Biochemist: The target is the archaeal addiction module toxin RelE: MVGWRVEFSSEAVRDLQFLETEAAKRIVKKLESITPYPQRHLSKIVGADDYKLRIGDYRVIIILVHGSKTIFVERVGHRKNVYKSLR

The starting binder is this nanobody: EVQLVESGGGVVQPGRSLRLSCAASGFDFFLNSMHWVRQAPGKGLEWIGNIALAGSQNYNPSLKSLVTISRDDSTNTLYLQMNSLRAEDTAIYYCARGRGGSSGSTDFGLFDYWGKGTLVTVSS

Folding the sequences together gives this model.
Amino acid sequence: MVGWRVEFSSEAVRDLQFLETEAAKRIVKKLESITPYPQRHLSKIVGADDYKLRIGDYRVIIILVHGSKTIFVERVGHRKNVYKSLR
Amino acid sequence: EVQLVESGGGVVQPGRSLRLSCAASGFDFFLNSMHWVRQAPGKGLEWIGNIALAGSQNYNPSLKSLVTISRDDSTNTLYLQMNSLRAEDTAIYYCARGRGGSSGSTDFGLFDYWGKGTLVTVSS
């Protein structure tokens, strides 16, 4: 089965760089692991086209691009902060 | 100390295959985009491809059918497999670390560490 590929916005790359190394590793590893069936691991954000992936206290904000089977990571952050950067 | 050491270069005949290695140390290999770049004599840098964060592979479209990039996270080693080598593939081959999740980028200013390179000469 051909899995999805993961792409990161420049903002998401910078977000990851500000996290503690072990948190960043957990998030990247989780993203890689969901590529066969991403929607099974994602929750839709109410009132938006975006999805979220939960890893402990962290959230990953995602757009699914179905035409190219791409998991596009918009932002990464602590659950208290990540939605403010979207709105 | 960040180190990138390429190996596997040498003189090969046209039509043959060659695998290059890049041993990485001094950083979290898993959290970095790793790239291969080459420079033919008298030419500028040519991006070959990378492995980005979360494992996505990207290739220069003109080389896509000729090369495969892989990595072994347990040994911190990046590989470049090259097939059906031609005289125009003669170049110094570098591995480089991209800052963060840089994927598909040809902006070499975003690569913060480079190896010394390994010379590949394709000649009969």

Structural biologist: All structures and binding effects here are computed predictions, and experiments could show something different.

Biochemist: The first trial is Ser103→Asn in the binder's CDR3, where the serine hydrogen-bonds to target Glu7. What happens?

Structural biologist: Predicted binding is about the same, so the parent sequence, meaning the best design so far, keeps serine. Asparagine only grazes Glu7, which suggests the hydrogen bond contributes little.

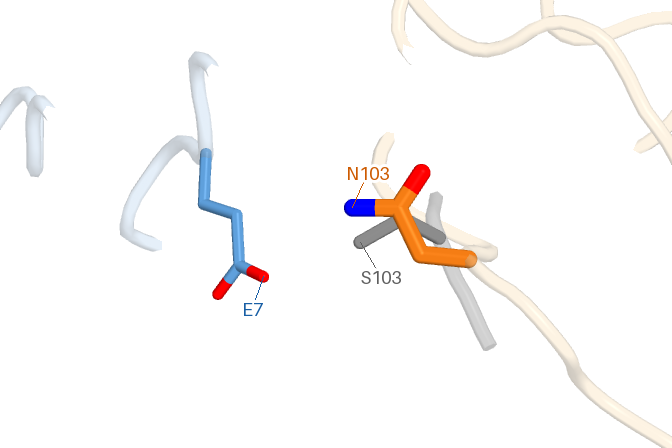
Ser103→Asn beside target Glu7, with the old side chain gray, the new one orange and target residues blue. The close-ups each come from a single predicted structure, whose polar contacts are dashed; the text goes by what most predictions agree on, which may be fewer bonds.

Biochemist: What about Gly101→Leu, at a CDR3 glycine that just brushes target Val13?

Structural biologist: The prediction hardly moves, and glycine stays. Leucine finds no lasting partner on the target, so its added hydrophobic surface probably goes unused.

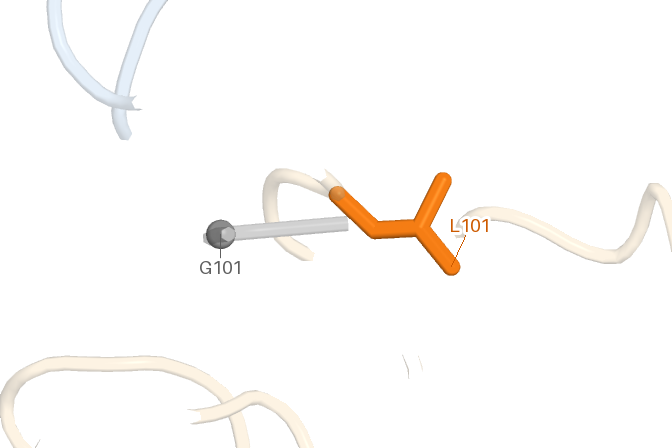
Gly101→Leu, with the old binder laid onto the new pose and no target residue near enough to draw.

Biochemist: In CDR2, Ala54 rests against target Val6 and Phe8. How does Ala54→Tyr fare?

Structural biologist: It is predicted to weaken binding and is dropped. The variant cannot be placed reliably on the target. My inference is that a space suited to a methyl group cannot take an aromatic ring.

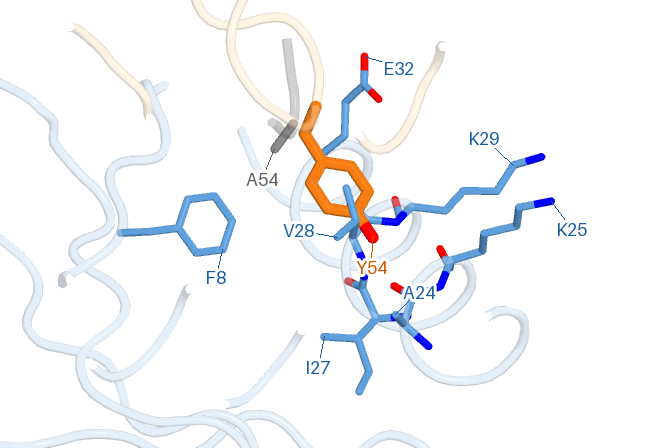
Ala54→Tyr laid onto the earlier design's pose, near target residues including Phe8, Val28 and Glu32.

Biochemist: Its neighbour Leu53 also touches target Phe8. What does Leu53→Val do?

Structural biologist: Weaker binding is predicted, so valine is not kept. No dependable bound arrangement emerges, but valine is shorter and branches close to the backbone, so it may fail to reach the ring.

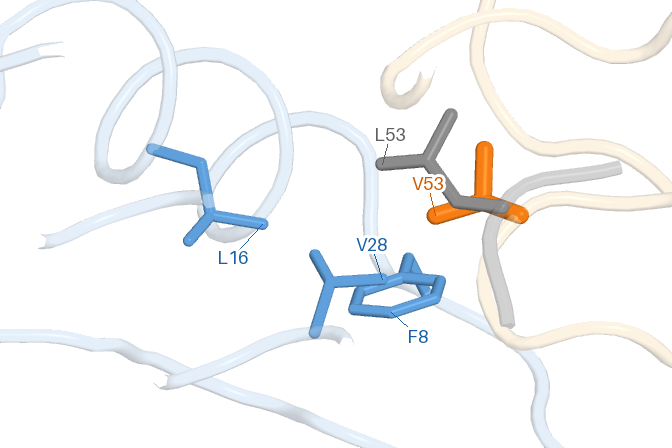
Leu53→Val with target Phe8, Leu16 and Val28.

Biochemist: And Leu53→Met, at that same contact with target Phe8?

Structural biologist: This replacement is predicted to strengthen binding and enters the parent sequence. Methionine retains Phe8 and also reaches target Val13 and Leu16, so a long, flexible side chain seems to suit this hydrophobic patch. CDR1 adjusts too: binder Phe30 gains target Thr21 and Ala24, binder Leu31 leaves Ala24, and binder Asp28 loses its packing and salt bridge with target Lys25.

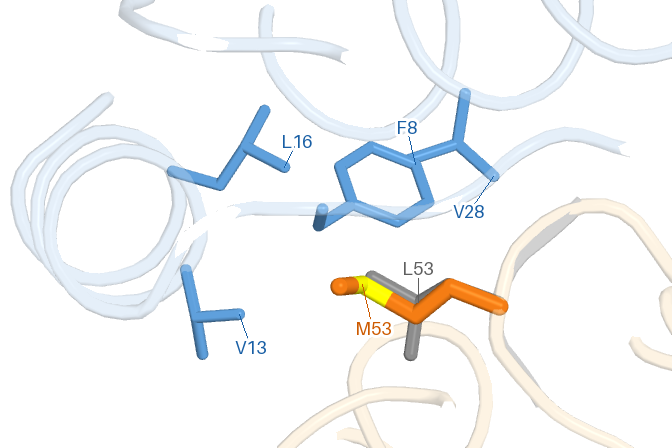
Leu53→Met with target Phe8, Val13, Leu16 and Val28.

Biochemist: Ser102 in CDR3 has no consistent contact with the target. What comes of Ser102→Phe?

Structural biologist: It is expected to weaken binding, and serine remains. The ring finds no stable partner either. Binder Asp28 recovers its salt bridge and CDR1 returns toward its starting contacts, while binder Met53 loses target Val13. The cost may be indirect, though the contacts don't settle why.

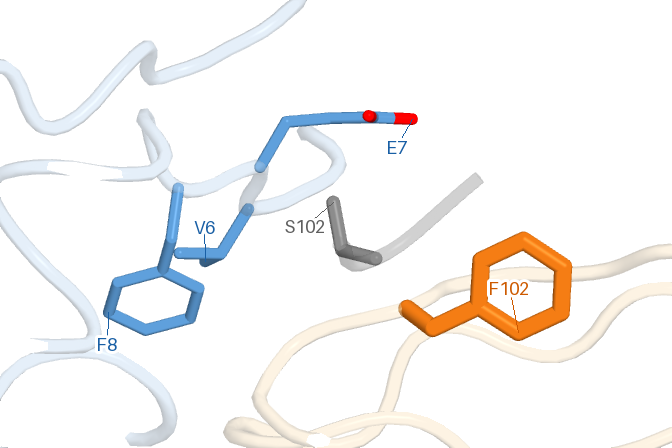
Ser102→Phe with target Val6, Glu7 and Phe8.

Biochemist: Ser56 in CDR2 hydrogen-bonds to the backbone of target Val6, in a strand. What about Ser56→Arg?

Structural biologist: Predicted binding weakens greatly, so the parent sequence stands. There is no trustworthy pose to inspect. A short hydroxyl side chain can sit close against a strand, and arginine probably forfeits that bond while bringing bulk and positive charge near target Arg5.

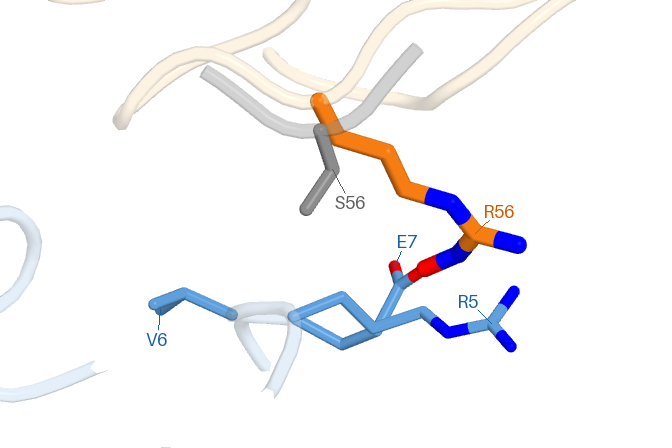
Ser56→Arg with target Arg5, Val6 and Glu7.

Biochemist: Binder Phe30 lies on a target helix, against Thr21, Ala24, Lys25 and Val28. How does Phe30→Gln compare?

Structural biologist: It comes out about level in predicted binding, and phenylalanine stays. Glutamine keeps only Lys25, and binder Met53 loses target Val13. However, binder Leu31 picks up Ala24, Lys25 and Val28 on the helix, which may compensate.

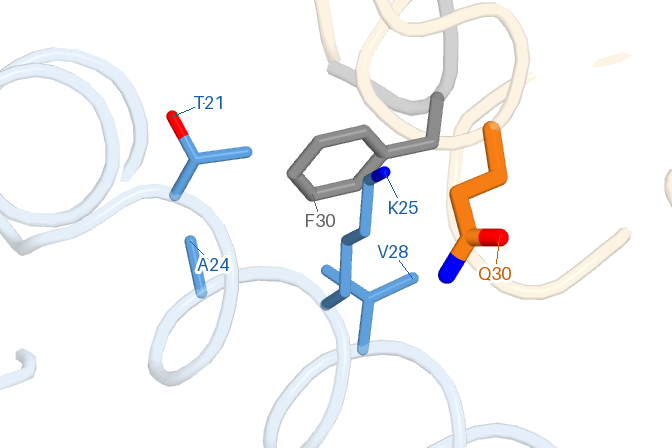
Phe30→Gln with target Thr21, Ala24, Lys25 and Val28.

Biochemist: Gly100 in CDR3 makes no persistent target contact. What does Gly100→Leu give?

Structural biologist: Stronger predicted binding, so Leu100 joins Met53 in the parent sequence. The leucine settles against target Ser10, and binder Leu31 gains target Leu16, while Met53 gives up target Val13 and Leu16. Leucine plausibly covers helix surface that glycine leaves exposed, and it may also restrain the loop.

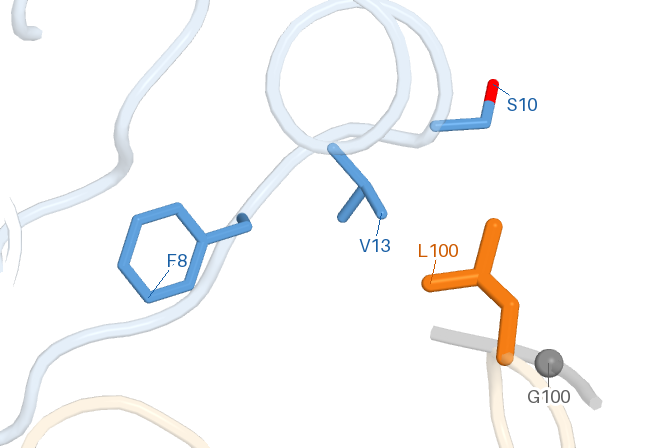
Gly100→Leu with target Phe8, Ser10 and Val13.

Biochemist: Binder Leu31 now sits against target Leu16 and Gln17. What happens with Leu31→His?

Structural biologist: It is predicted to weaken binding sharply and is set aside. The variant's placement is uncertain, but a flat, polar ring is probably a poor match for the aliphatic side chain of Leu16.

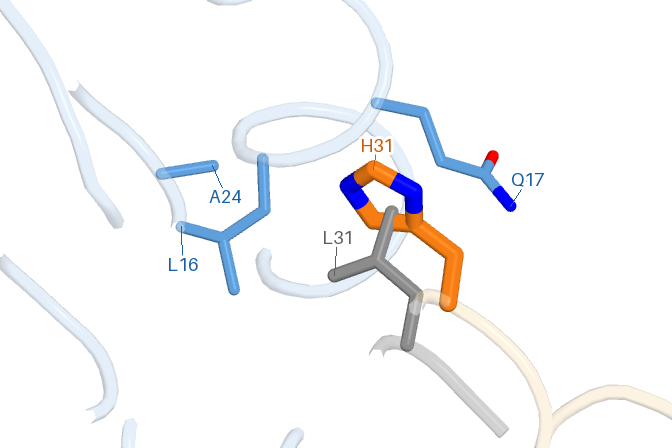
Leu31→His with target Leu16, Gln17 and Ala24.

Biochemist: In this parent sequence, Ser56 touches target Arg5 as well as bonding to the Val6 backbone. What does Ser56→Arg do here?

Structural biologist: Again the predicted loss is large, and serine is retained. No convincing complex forms in the prediction, so adding Leu100 to the binder apparently does nothing to make room for arginine.

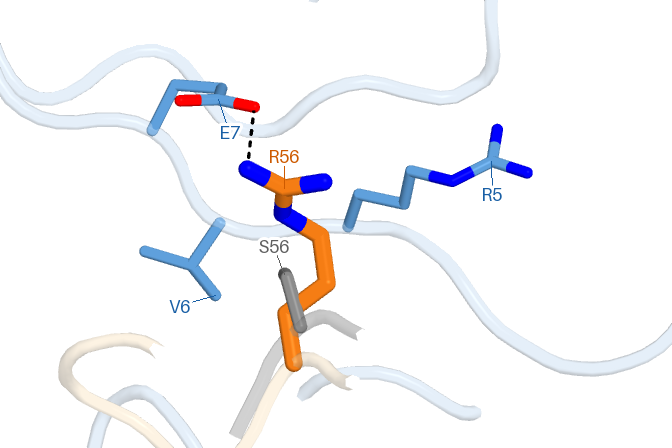
Ser56→Arg beside target Arg5, Val6 and Glu7.

Biochemist: Binder Met53 now contacts just target Phe8. What about going back, with Met53→Leu?

Structural biologist: That is predicted to weaken binding greatly, so methionine stays. Leucine still meets Phe8, and binder Leu100 even gains target Val13, so the contacts don't explain the loss. Methionine may simply fit the ring better than either branched residue tried here.

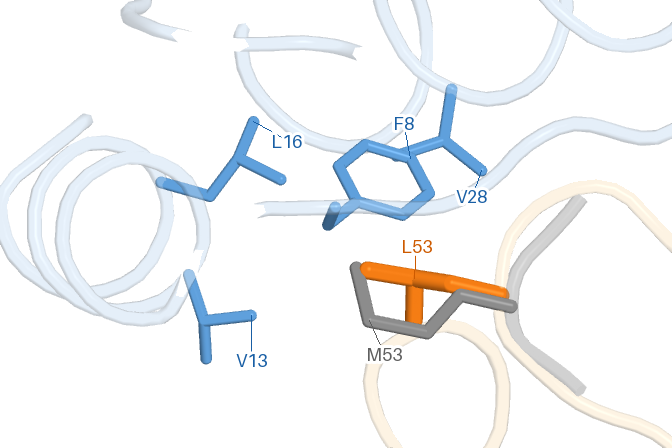
Met53→Leu with target Phe8, Val13, Leu16 and Val28.

Biochemist: Asn58 in CDR2 hydrogen-bonds to target Arg5. How does the Asn58→Trp trial turn out?

Structural biologist: Binding is predicted to strengthen, and Trp58 is carried forward with Met53 and Leu100. Tryptophan lies against Arg5 in place of the hydrogen bond. A broad aromatic ring can cover an arginine side chain and attract its charge through a cation–π interaction, which could account for the gain.

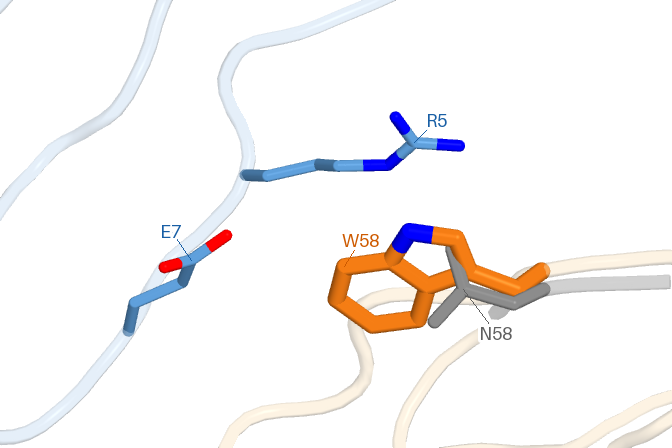
Asn58→Trp with target Arg5 and Glu7.

Biochemist: Gly55 in CDR2 makes only glancing contact with target Glu32. What about Gly55→Tyr?

Structural biologist: The replacement is predicted to weaken binding and is not adopted. Tyrosine does press against Glu32, but its bulk may crowd the loop enough to outweigh that contact.

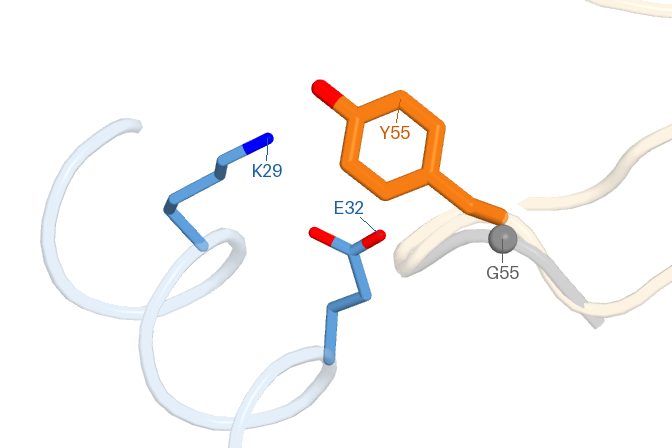
Gly55→Tyr with target Lys29 and Glu32.

Biochemist: And Gly55→Asn, from the same light contact with target Glu32?

Structural biologist: Predicted binding is essentially unchanged, so glycine remains. Asparagine rests on Glu32. Binder Met53 gains target Leu16 and Val28, binder Ala54 trades target Phe8 for target Leu31, and binder Phe30 loses Val28. The site seems to accept a modest side chain, with the shifts roughly cancelling.

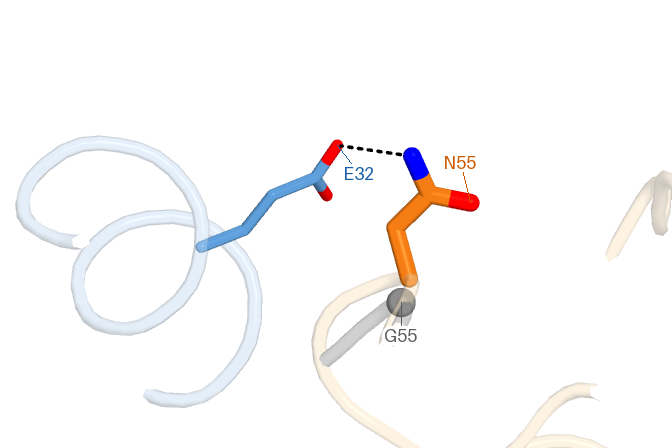
Gly55→Asn with target Glu32.

Biochemist: Back at the binder's Leu31, against target Leu16 and Gln17, what does Leu31→Ile do?

Structural biologist: Far weaker binding is predicted, and leucine is kept. No reliable pose is available to explain it. Isoleucine is just as hydrophobic but branches nearer the backbone, so together with histidine it suggests that leucine's particular shape matters.

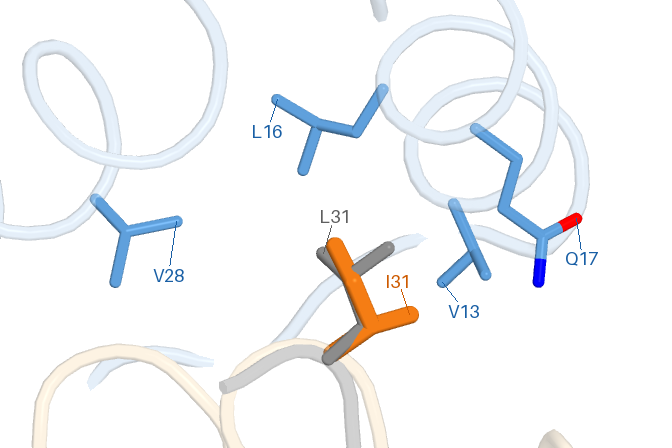
Leu31→Ile with target Val13, Leu16, Gln17 and Val28.

Biochemist: Binder Phe30 still covers target Thr21, Ala24, Lys25 and Val28. What about Phe30→Asp?

Structural biologist: It is predicted to weaken binding severely, leaving the parent sequence unchanged. The variant has no well-defined position on the target. Although Lys25 offers an opposite charge, burying a short carboxylate beside Ala24 and Val28 is probably costly in a way that the longer, neutral glutamine avoids.

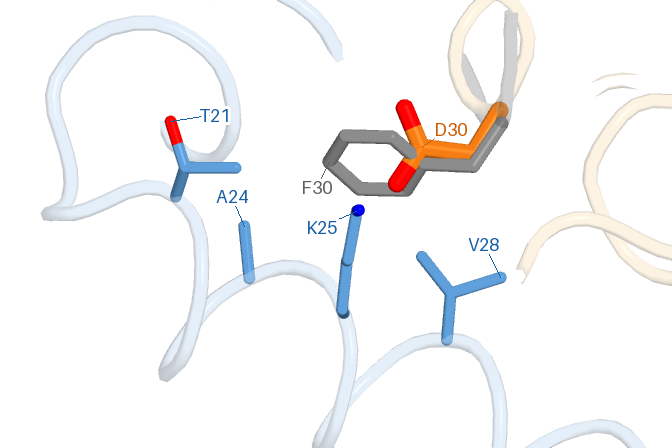
Phe30→Asp laid onto the earlier design's pose, with target Thr21, Ala24, Lys25 and Val28.

Biochemist: Which design is best overall?

Structural biologist: The one combining Leu53→Met, Asn58→Trp and Gly100→Leu. It is predicted to bind far better than the start, with moderate confidence in its modelled interface.

Its sequence is: EVQLVESGGGVVQPGRSLRLSCAASGFDFFLNSMHWVRQAPGKGLEWIGNIAMAGSQWYNPSLKSLVTISRDDSTNTLYLQMNSLRAEDTAIYYCARGRLGSSGSTDFGLFDYWGKGTLVTVSS

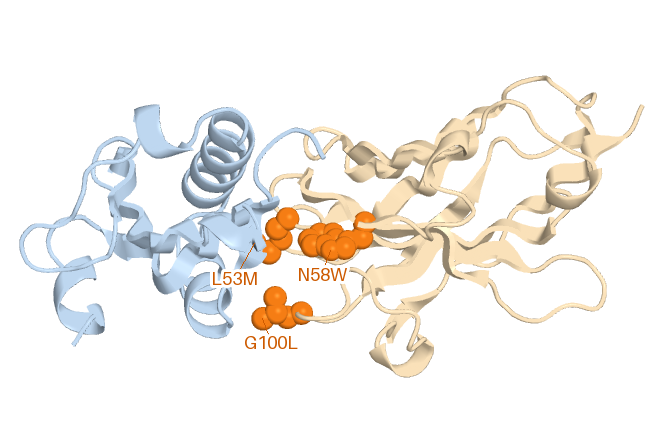
The whole final complex, with the target pale blue, the binder pale orange and the side chains that differ from the start as orange spheres.

Biochemist: So what does this target want from a binder?

Structural biologist: The predictions favor a CDR2 fitted closely to the target strand from Arg5 to Phe8. On the binder, that means flexible, hydrophobic Met53 against Phe8, small Ala54 against Val6, Phe8 and nearby Glu32, and short Ser56 bonding to the Val6 backbone. Target Arg5 takes a hydrogen bond from the backbone of binder Gln57 and an aromatic partner in Trp58.

On the target's helical surface, they favor binder Leu31 against Leu16 and Gln17, and binder Leu100 against Ser10 and Val13. Binder position 30 suits an uncharged residue near target Lys25, with glutamine doing about as well as phenylalanine.

In the binder, they argue against bulky rings at 54, 55 and 102, arginine at 56, aspartate at 30, and histidine at 31. Even conservative replacements, such as isoleucine at 31 or leucine and valine at 53, are predicted to weaken binding, so these hydrophobic sites appear to need a matching shape as well as matching chemistry.